Engineer: The target is a zinc-finger domain-containing protein from an Acidobacteriota bacterium: MPDPKRRKDIKEKEFLGFAKSYLSEAFPNPQRNGCPRDSELTRMAEHPNETAHASVSQHLTRCSPCFNRYMELLAELKTRKAK

The starting binder is an antibody Fv: VH: EVQLVQSGAEVKKPGSSVKVSCKASGYSLSSSFMHWVRQAPGQSLEWIGYILSYFNLADYNQKFKNRATLTVDNPTNTAYMELSSLRSEDTAFYYCVNQKHYFKYWGQGTLVTVSS VL: DIQLTQSPSTLSASVGDRVTITCRASESVTSKKFNNLTWFQQKPGKAPKLLMYAVSNLASGVPSRFSGSGSGTEFTLTISSLQPDDFATYYCQQSKSPPYSFGQGTKVEVK

Modelled complex:
């Protein structure tokens, strides 16, 4: 039988994969219109509840490259916290 | 079993705000898209927006962008939709809808009536 | 914005009839990874119920008399032999591009 931790990881991976695939098809943004700087994405990843992120948050739902970068930053933070 | 239970019906005056809750069980809101959809009596469905609480991101139908606010309280596994500056044409059933890949799980609906 | 138009708006039918409902999109809703057309059934006083997803896949618990087909801008929902439980309103929905949108509905009623 699958380990409960492994099943939770599979559900999270499945969700993240769906979100990435959806945005890559819906919002490729090849011209990189309106993309925030990496430092703004990093700040949002580190402090997600700050209201100053409103414009970055809106962009992330409409820009696959920025969303993918944000996912990388969140994954890096998760790895650092586990250490 | 996934279940979405919404707050009760509301009667509101024009110009006020309403906040509808949607408590999820059997599923974590942080692992899904949570959508909000409304339906005026006898009319079709209209998409309001969605929230990705895992990422603290929300996107809105432009029609509602300045009036609707979608949030999730992860500890209580409860989603909220707030609509401000209410008008009579906002009278509708409001639904929360959980999407993992498609719109499978719907709340029971919340009737919001806007009248003077 | 992608507009969905269903036809007919109202359909009178008898038990046993073959019923076909059409959904036309103002622009293609088919994409490389996703077939972005969903069908819902709704009865009075109830939330919509998922019927078909990704054009042609039956949702869990939906009878095999329901089928879906189409691509691009033209889609159909077919009930091969109408049953009493099938008198309801049917909606198509696209999820290719926000704002997600629904057809105006097709009410299937007793002849």

Where does it sit?

Analyst: On a mostly helical surface. The heavy chain (HC) covers a hydrophobic patch around target F15 and reaches T61 and R62, while the light chain (LC) meets target S21, Y22 and E25. Numbering is sequential along each chain, and residues without HC or LC are the target's. Every structure and binding effect here is a computed prediction, not a measurement.

Engineer: Do HC Y54R, F55D and D59E together do anything to binding?

Analyst: Yes, they weaken it greatly in the prediction, and no reliable pose emerges. In CDR-H2, HC Y54 lies against E12, F15 and L16, and HC F55 against F15, L16, F67, Y70, M71 and L74. Charges probably suit that oily surface poorly, though the three mutations aren't separated.

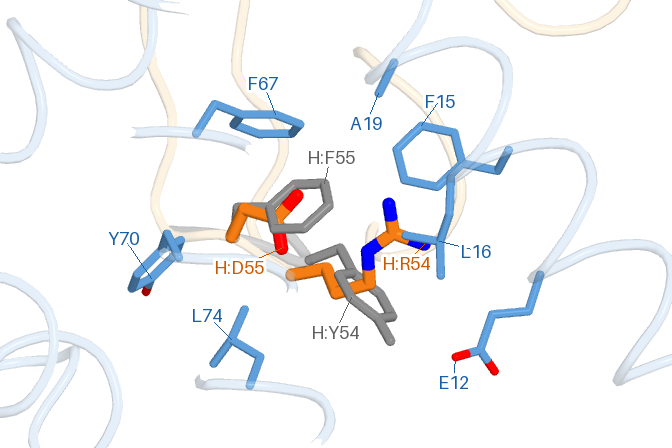
HC F55D and Y54R overlaid on the earlier pose near target F15, L16 and F67, with old side chains gray, new ones orange and target residues blue. Each close-up shows one of several predicted models, with close polar atoms joined by dashes; the text goes by what most predictions agree on, which may be fewer bonds.

Engineer: How would binding shift with HC S31V, HC H101Q and LC F34H?

Analyst: It would probably not shift. HC V31 gains packing on E12 and F15, and HC Q101 still touches F18. LC H34 keeps only E25, losing F18, S21 and Y22. Gains and losses may cancel.

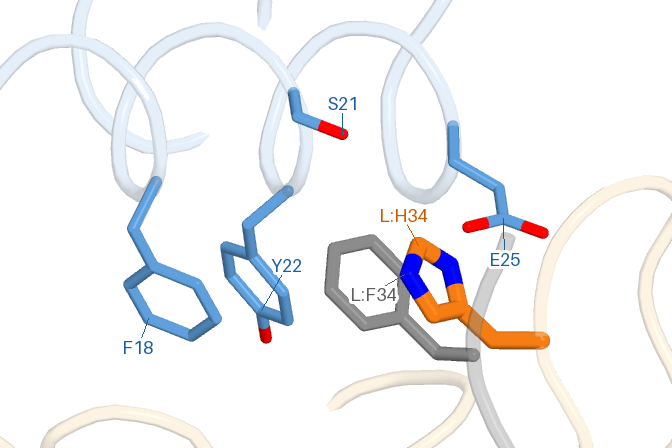
LC F34H with target F18, S21, Y22 and E25.

Engineer: Up, down or flat for HC K100R?

Analyst: Flat, as predicted. Either positive side chain makes a salt bridge from CDR-H3 to E14.

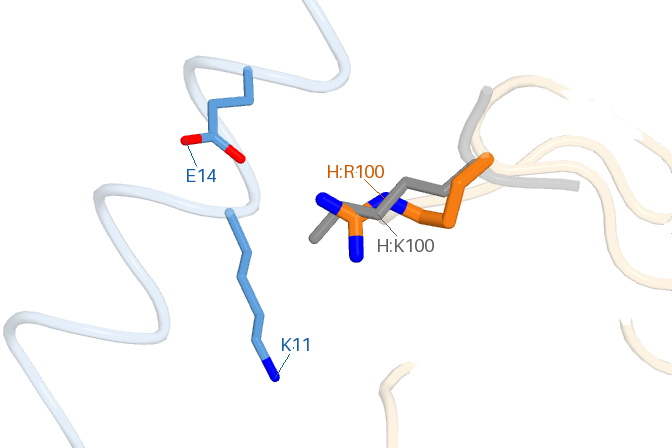
HC K100R with target K11 and E14.

Engineer: Do HC Y54N, HC D59E and LC S95M affect binding?

Analyst: Yes, they are predicted to weaken it, leaving the pose uncertain. They remove the HC Y54 ring, lengthen the acid that pairs with R62, and add bulk in CDR-L3 beside Y22. Any could be responsible.

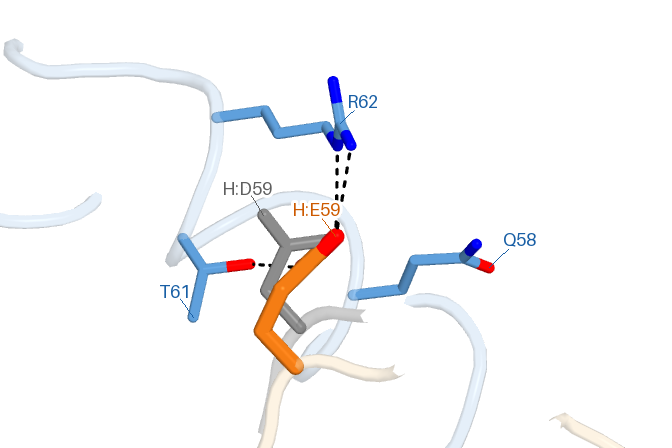
HC D59E with target Q58, T61 and R62.

Engineer: What shift would HC S32I, HC F55M and LC K32R bring?

Analyst: Binding would likely weaken, and the placement becomes unreliable. HC S32 only grazes F15, and LC K32 bonds to E25 through its backbone. Flexible methionine may fill the hydrophobic patch less well than HC F55, but that mutation isn't isolated.

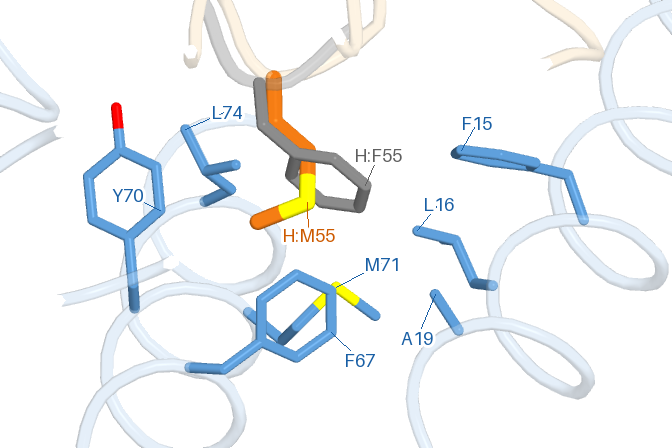
HC F55M with target F15, L16, F67 and M71.

Engineer: Up, down or flat for HC A58R, HC K100R and LC F34H?

Analyst: Predicted flat. HC R58 makes a backbone hydrogen bond to S57, HC R100 trades E14 for the K11 backbone, and LC H34 touches F18 and bonds to S21. Neighboring LC residues swap hydrogen bonds to E25 for a salt bridge.

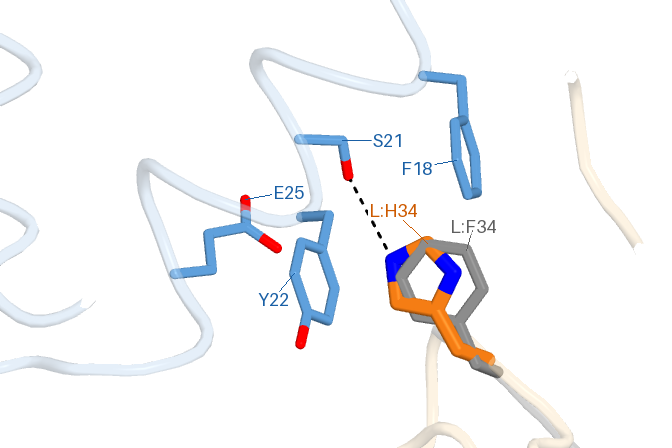
LC F34H beside target F18, S21, Y22 and E25.

Engineer: Does LC F34V alone do anything?

Analyst: Yes, predicted binding weakens sharply, with no dependable pose. This CDR-L1 ring spans F18, S21, Y22 and E25. Histidine seems tolerated here, so valine probably lacks the reach and flat face of a ring.

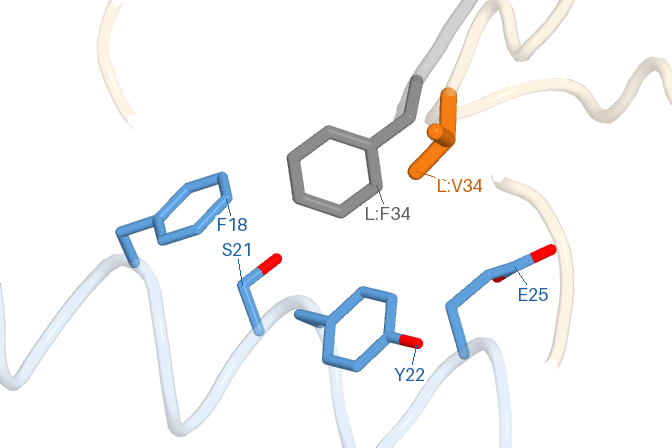
LC F34V with target F18, S21, Y22 and E25.

Engineer: How would binding shift with HC S31V alone?

Analyst: It would probably strengthen. Serine in this CDR-H1 position hardly reaches F15, whereas valine packs against both F15 and E12, plausibly extending the nonpolar contact. This becomes the running best.

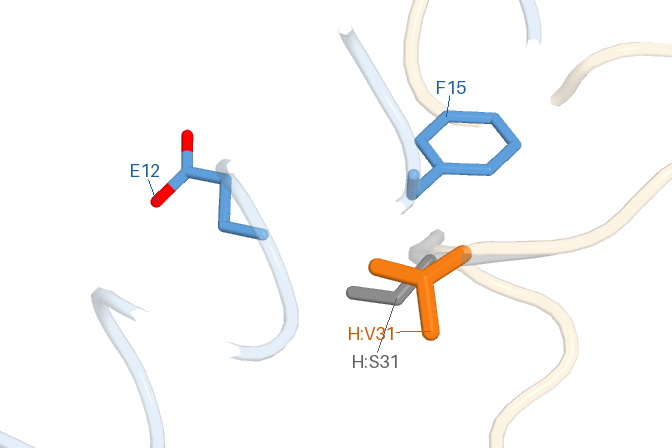
HC S31V with target E12 and F15.

Engineer: Up, down or flat when we add HC S53E, LC N36Y and LC S97A?

Analyst: Far down in the prediction, with no settled pose. None of the original residues touches the target consistently, so the contacts don't explain it.

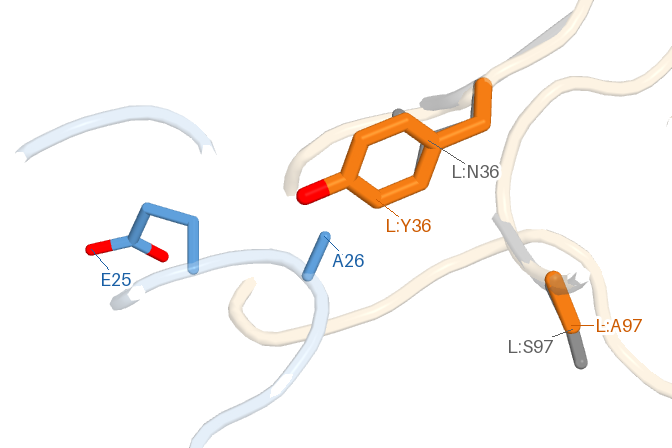
LC N36Y and S97A overlaid on the earlier pose near target E25 and A26.

Engineer: Does HC F55E change binding?

Analyst: Yes, it is expected to weaken it severely, and no convincing pose remains. This time the mutation stands alone. A carboxylate replaces a ring among L16, F67 and M71, where shedding water with no positive partner is probably costly.

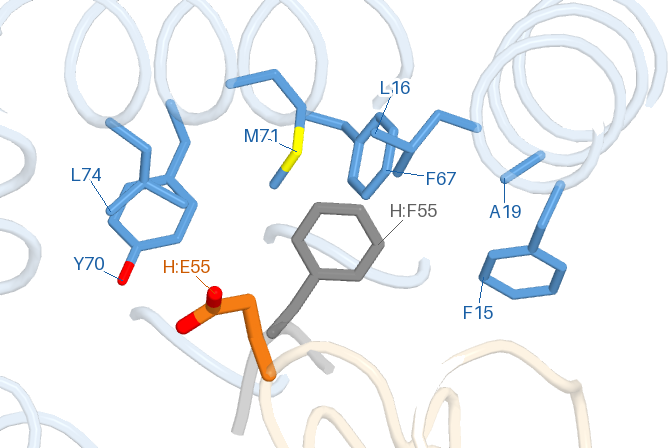
HC F55E with target L16, F67, Y70 and M71.

Engineer: How would binding move with HC S53E, D59N and H101Q?

Analyst: It would probably strengthen greatly, making this the running best. HC N59 replaces the salt bridge to R62 with hydrogen bonds to T61 and R62. HC Q101 stays on F18, and HC E53 has no lasting contact. Elsewhere, HC V31 gains L16, HC Y102 gains F18 and the HC Y60 backbone bonds to Q58, while HC Y54 lets go of E12 and F15. The interface seems to resettle, and no single mutation can take the credit.

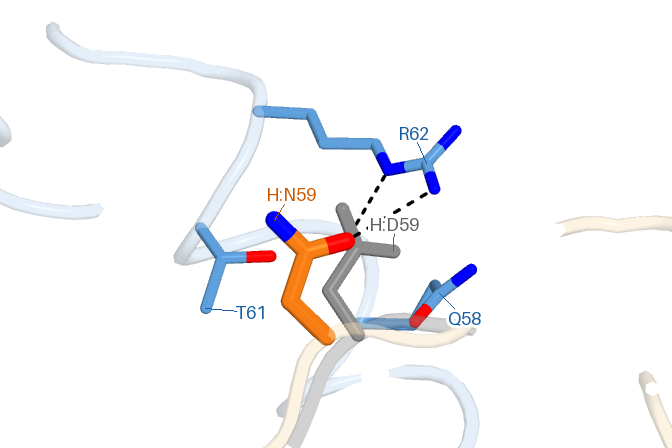
HC D59N with target Q58, T61 and R62.

Engineer: Up, down or flat for LC K96W?

Analyst: Steeply down, by prediction. This CDR-L3 position keeps its backbone bond to Y22, and tryptophan adds packing on A26. But LC F34 loses A26, HC V31 loses L16 and HC Y102 loses F18. The bulky ring may nudge the whole binder aside.

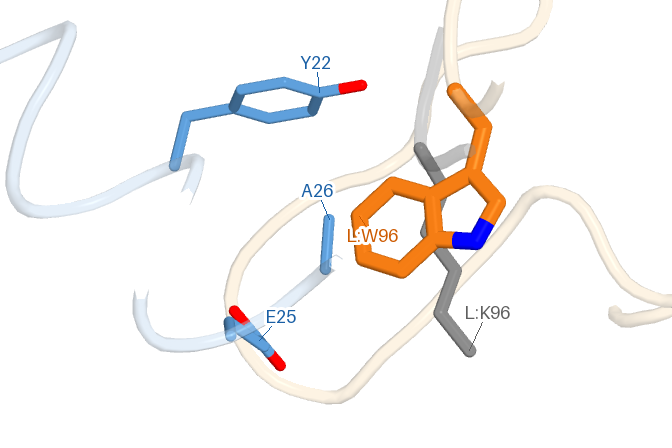
LC K96W with target Y22, E25 and A26.

Engineer: Does LC F34Y do anything to binding?

Analyst: Not really, it's predicted to be neutral. Tyrosine packs on F18 and Y22 and hydrogen-bonds to S21, E25 and the Y22 backbone, while LC K96 loses its bond to Y22. The new bonds may merely replace bonds to water. The running best keeps phenylalanine.

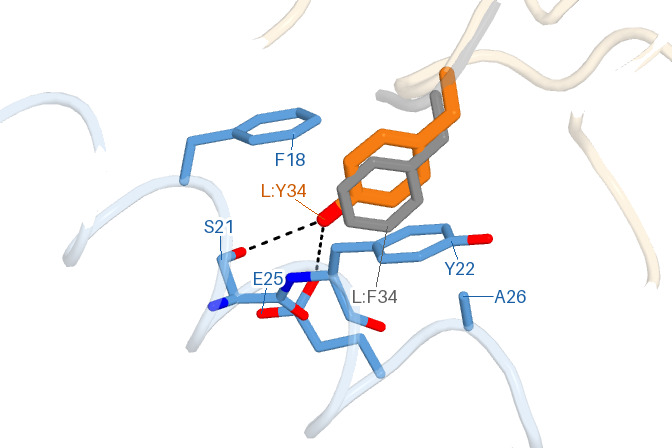
LC F34Y with target F18, S21, Y22 and E25.

Engineer: What shift would HC F55W, N59D and Q101H cause?

Analyst: Binding would likely weaken a lot, without a trustworthy pose. Tryptophan may be too large where HC F55 now meets L16 and M71. However, the other two mutations undo part of the earlier winning combination, so the cause is unresolved.

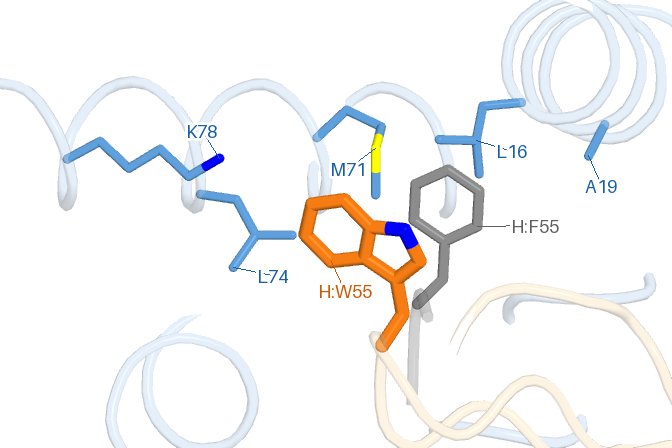
HC F55W overlaid on the earlier pose near target L16, M71 and L74.

Engineer: Up, down or flat for HC N59Q?

Analyst: Far down, as computed. The longer amide still bonds to T61, but its other hydrogen bond moves from R62 to Q58. HC V31 loses L16, HC Y102 loses F18 and LC K33 loses S21. One extra methylene apparently disturbs the fit well beyond this position.

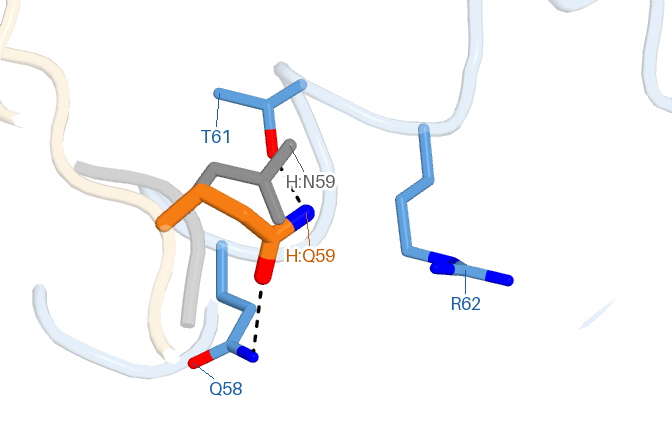
HC N59Q with target Q58, T61 and R62.

Engineer: Does LC Y100F matter for binding?

Analyst: Yes, it weakens it in the model. Without its hydroxyl, this CDR-L3 residue loses the hydrogen bond to Y22 and only brushes it. Packing on F18 by HC Y102 and on A26 by LC F34 also goes, suggesting that the bond helps position the binder.

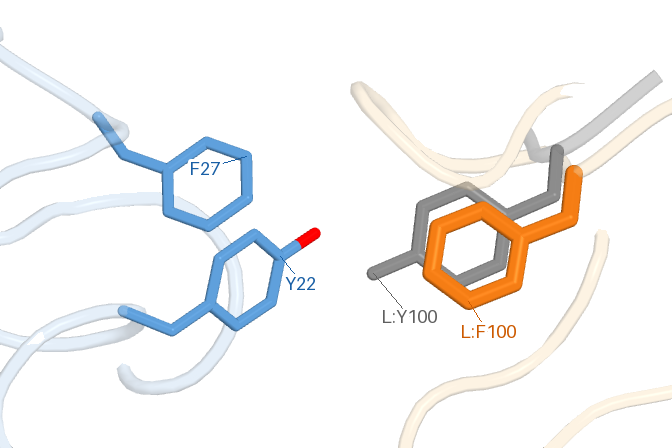
LC Y100F with target Y22 and F27.

Engineer: How would binding shift with HC F33V?

Analyst: It would likely weaken drastically, and the pose becomes undefined. This CDR-H1 ring rests on F15, F18, A19 and Y22 at once. Valine is hydrophobic too, but probably too small to cover them.

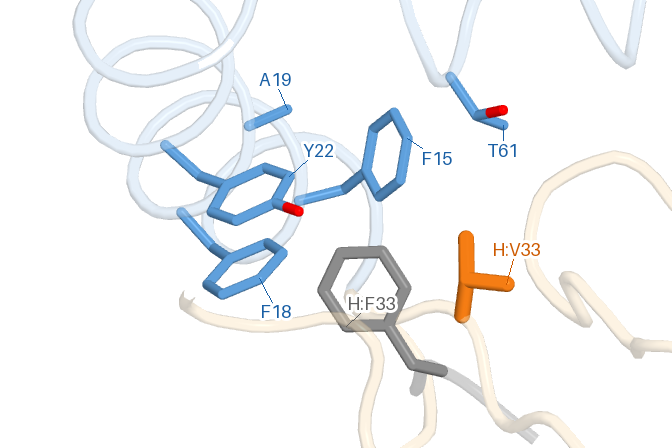
HC F33V with target F15, F18, A19 and Y22.

Engineer: Up, down or flat for HC N59D, HC Q101I and LC K33S?

Analyst: Predicted down. HC D59 regains the R62 salt bridge, and HC I101 packs on E14, F15 and F18. But LC S33 has just a hydrogen bond to E25, where lysine had a salt bridge plus a bond to S21, and LC K96 loses Y22. The LC losses may outweigh the gains, though the mutations aren't separated.

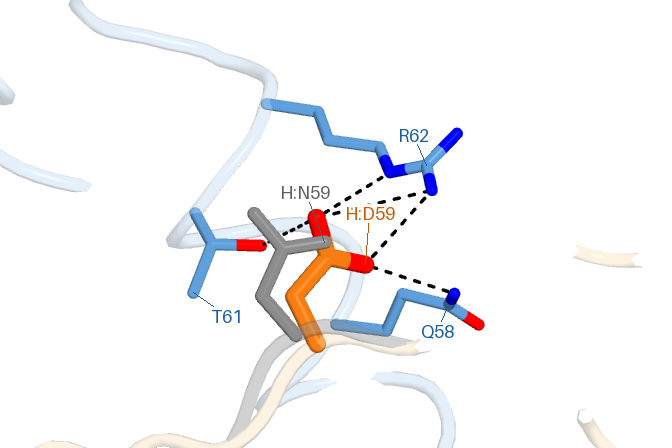
HC N59D with target Q58, T61 and R62.

Engineer: Which design comes out best overall?

Analyst: The one carrying HC S31V, S53E, D59N and H101Q, with the LC unchanged. It is predicted to bind far better than the start, with a confidently modelled interface: VH: EVQLVQSGAEVKKPGSSVKVSCKASGYSLSVSFMHWVRQAPGQSLEWIGYILEYFNLANYNQKFKNRATLTVDNPTNTAYMELSSLRSEDTAFYYCVNQKQYFKYWGQGTLVTVSS VL: DIQLTQSPSTLSASVGDRVTITCRASESVTSKKFNNLTWFQQKPGKAPKLLMYAVSNLASGVPSRFSGSGSGTEFTLTISSLQPDDFATYYCQQSKSPPYSFGQGTKVEVK

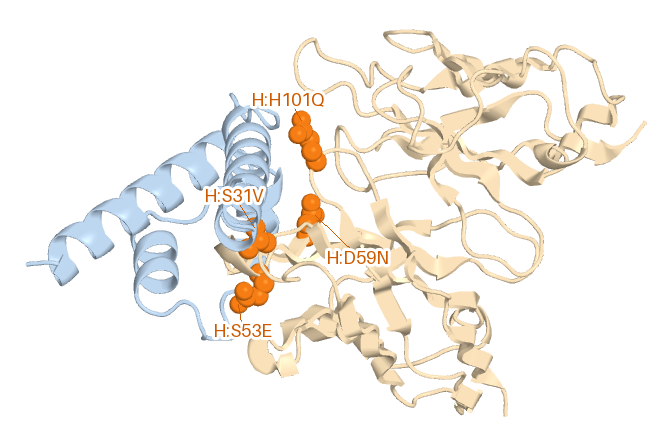
The whole final complex, with the target pale blue, the binder pale orange and side chains that differ from the start as orange spheres.

Engineer: What does this target want from a binder?

Analyst: The predictions favor hydrophobic cover for the helix running through F15 to Y22: valine at HC 31, phenylalanine at HC 33 and HC 55, and a ring at LC 34. Nearby, HC L57 packs on L60 and F67 in both the starting and final designs.

Around that core, they favor precisely placed polar groups: a short side chain at HC 59 for T61 and R62, asparagine in the best design, and the LC Y100 hydroxyl for Y22. Less certainly, they favor lysine at LC 33 for E25.

They disfavor an acid at HC 55, valine in place of the HC 33 or LC 34 rings, glutamine at HC 59 and tryptophan at LC 96. An added local contact is no sure gain when contacts elsewhere slip.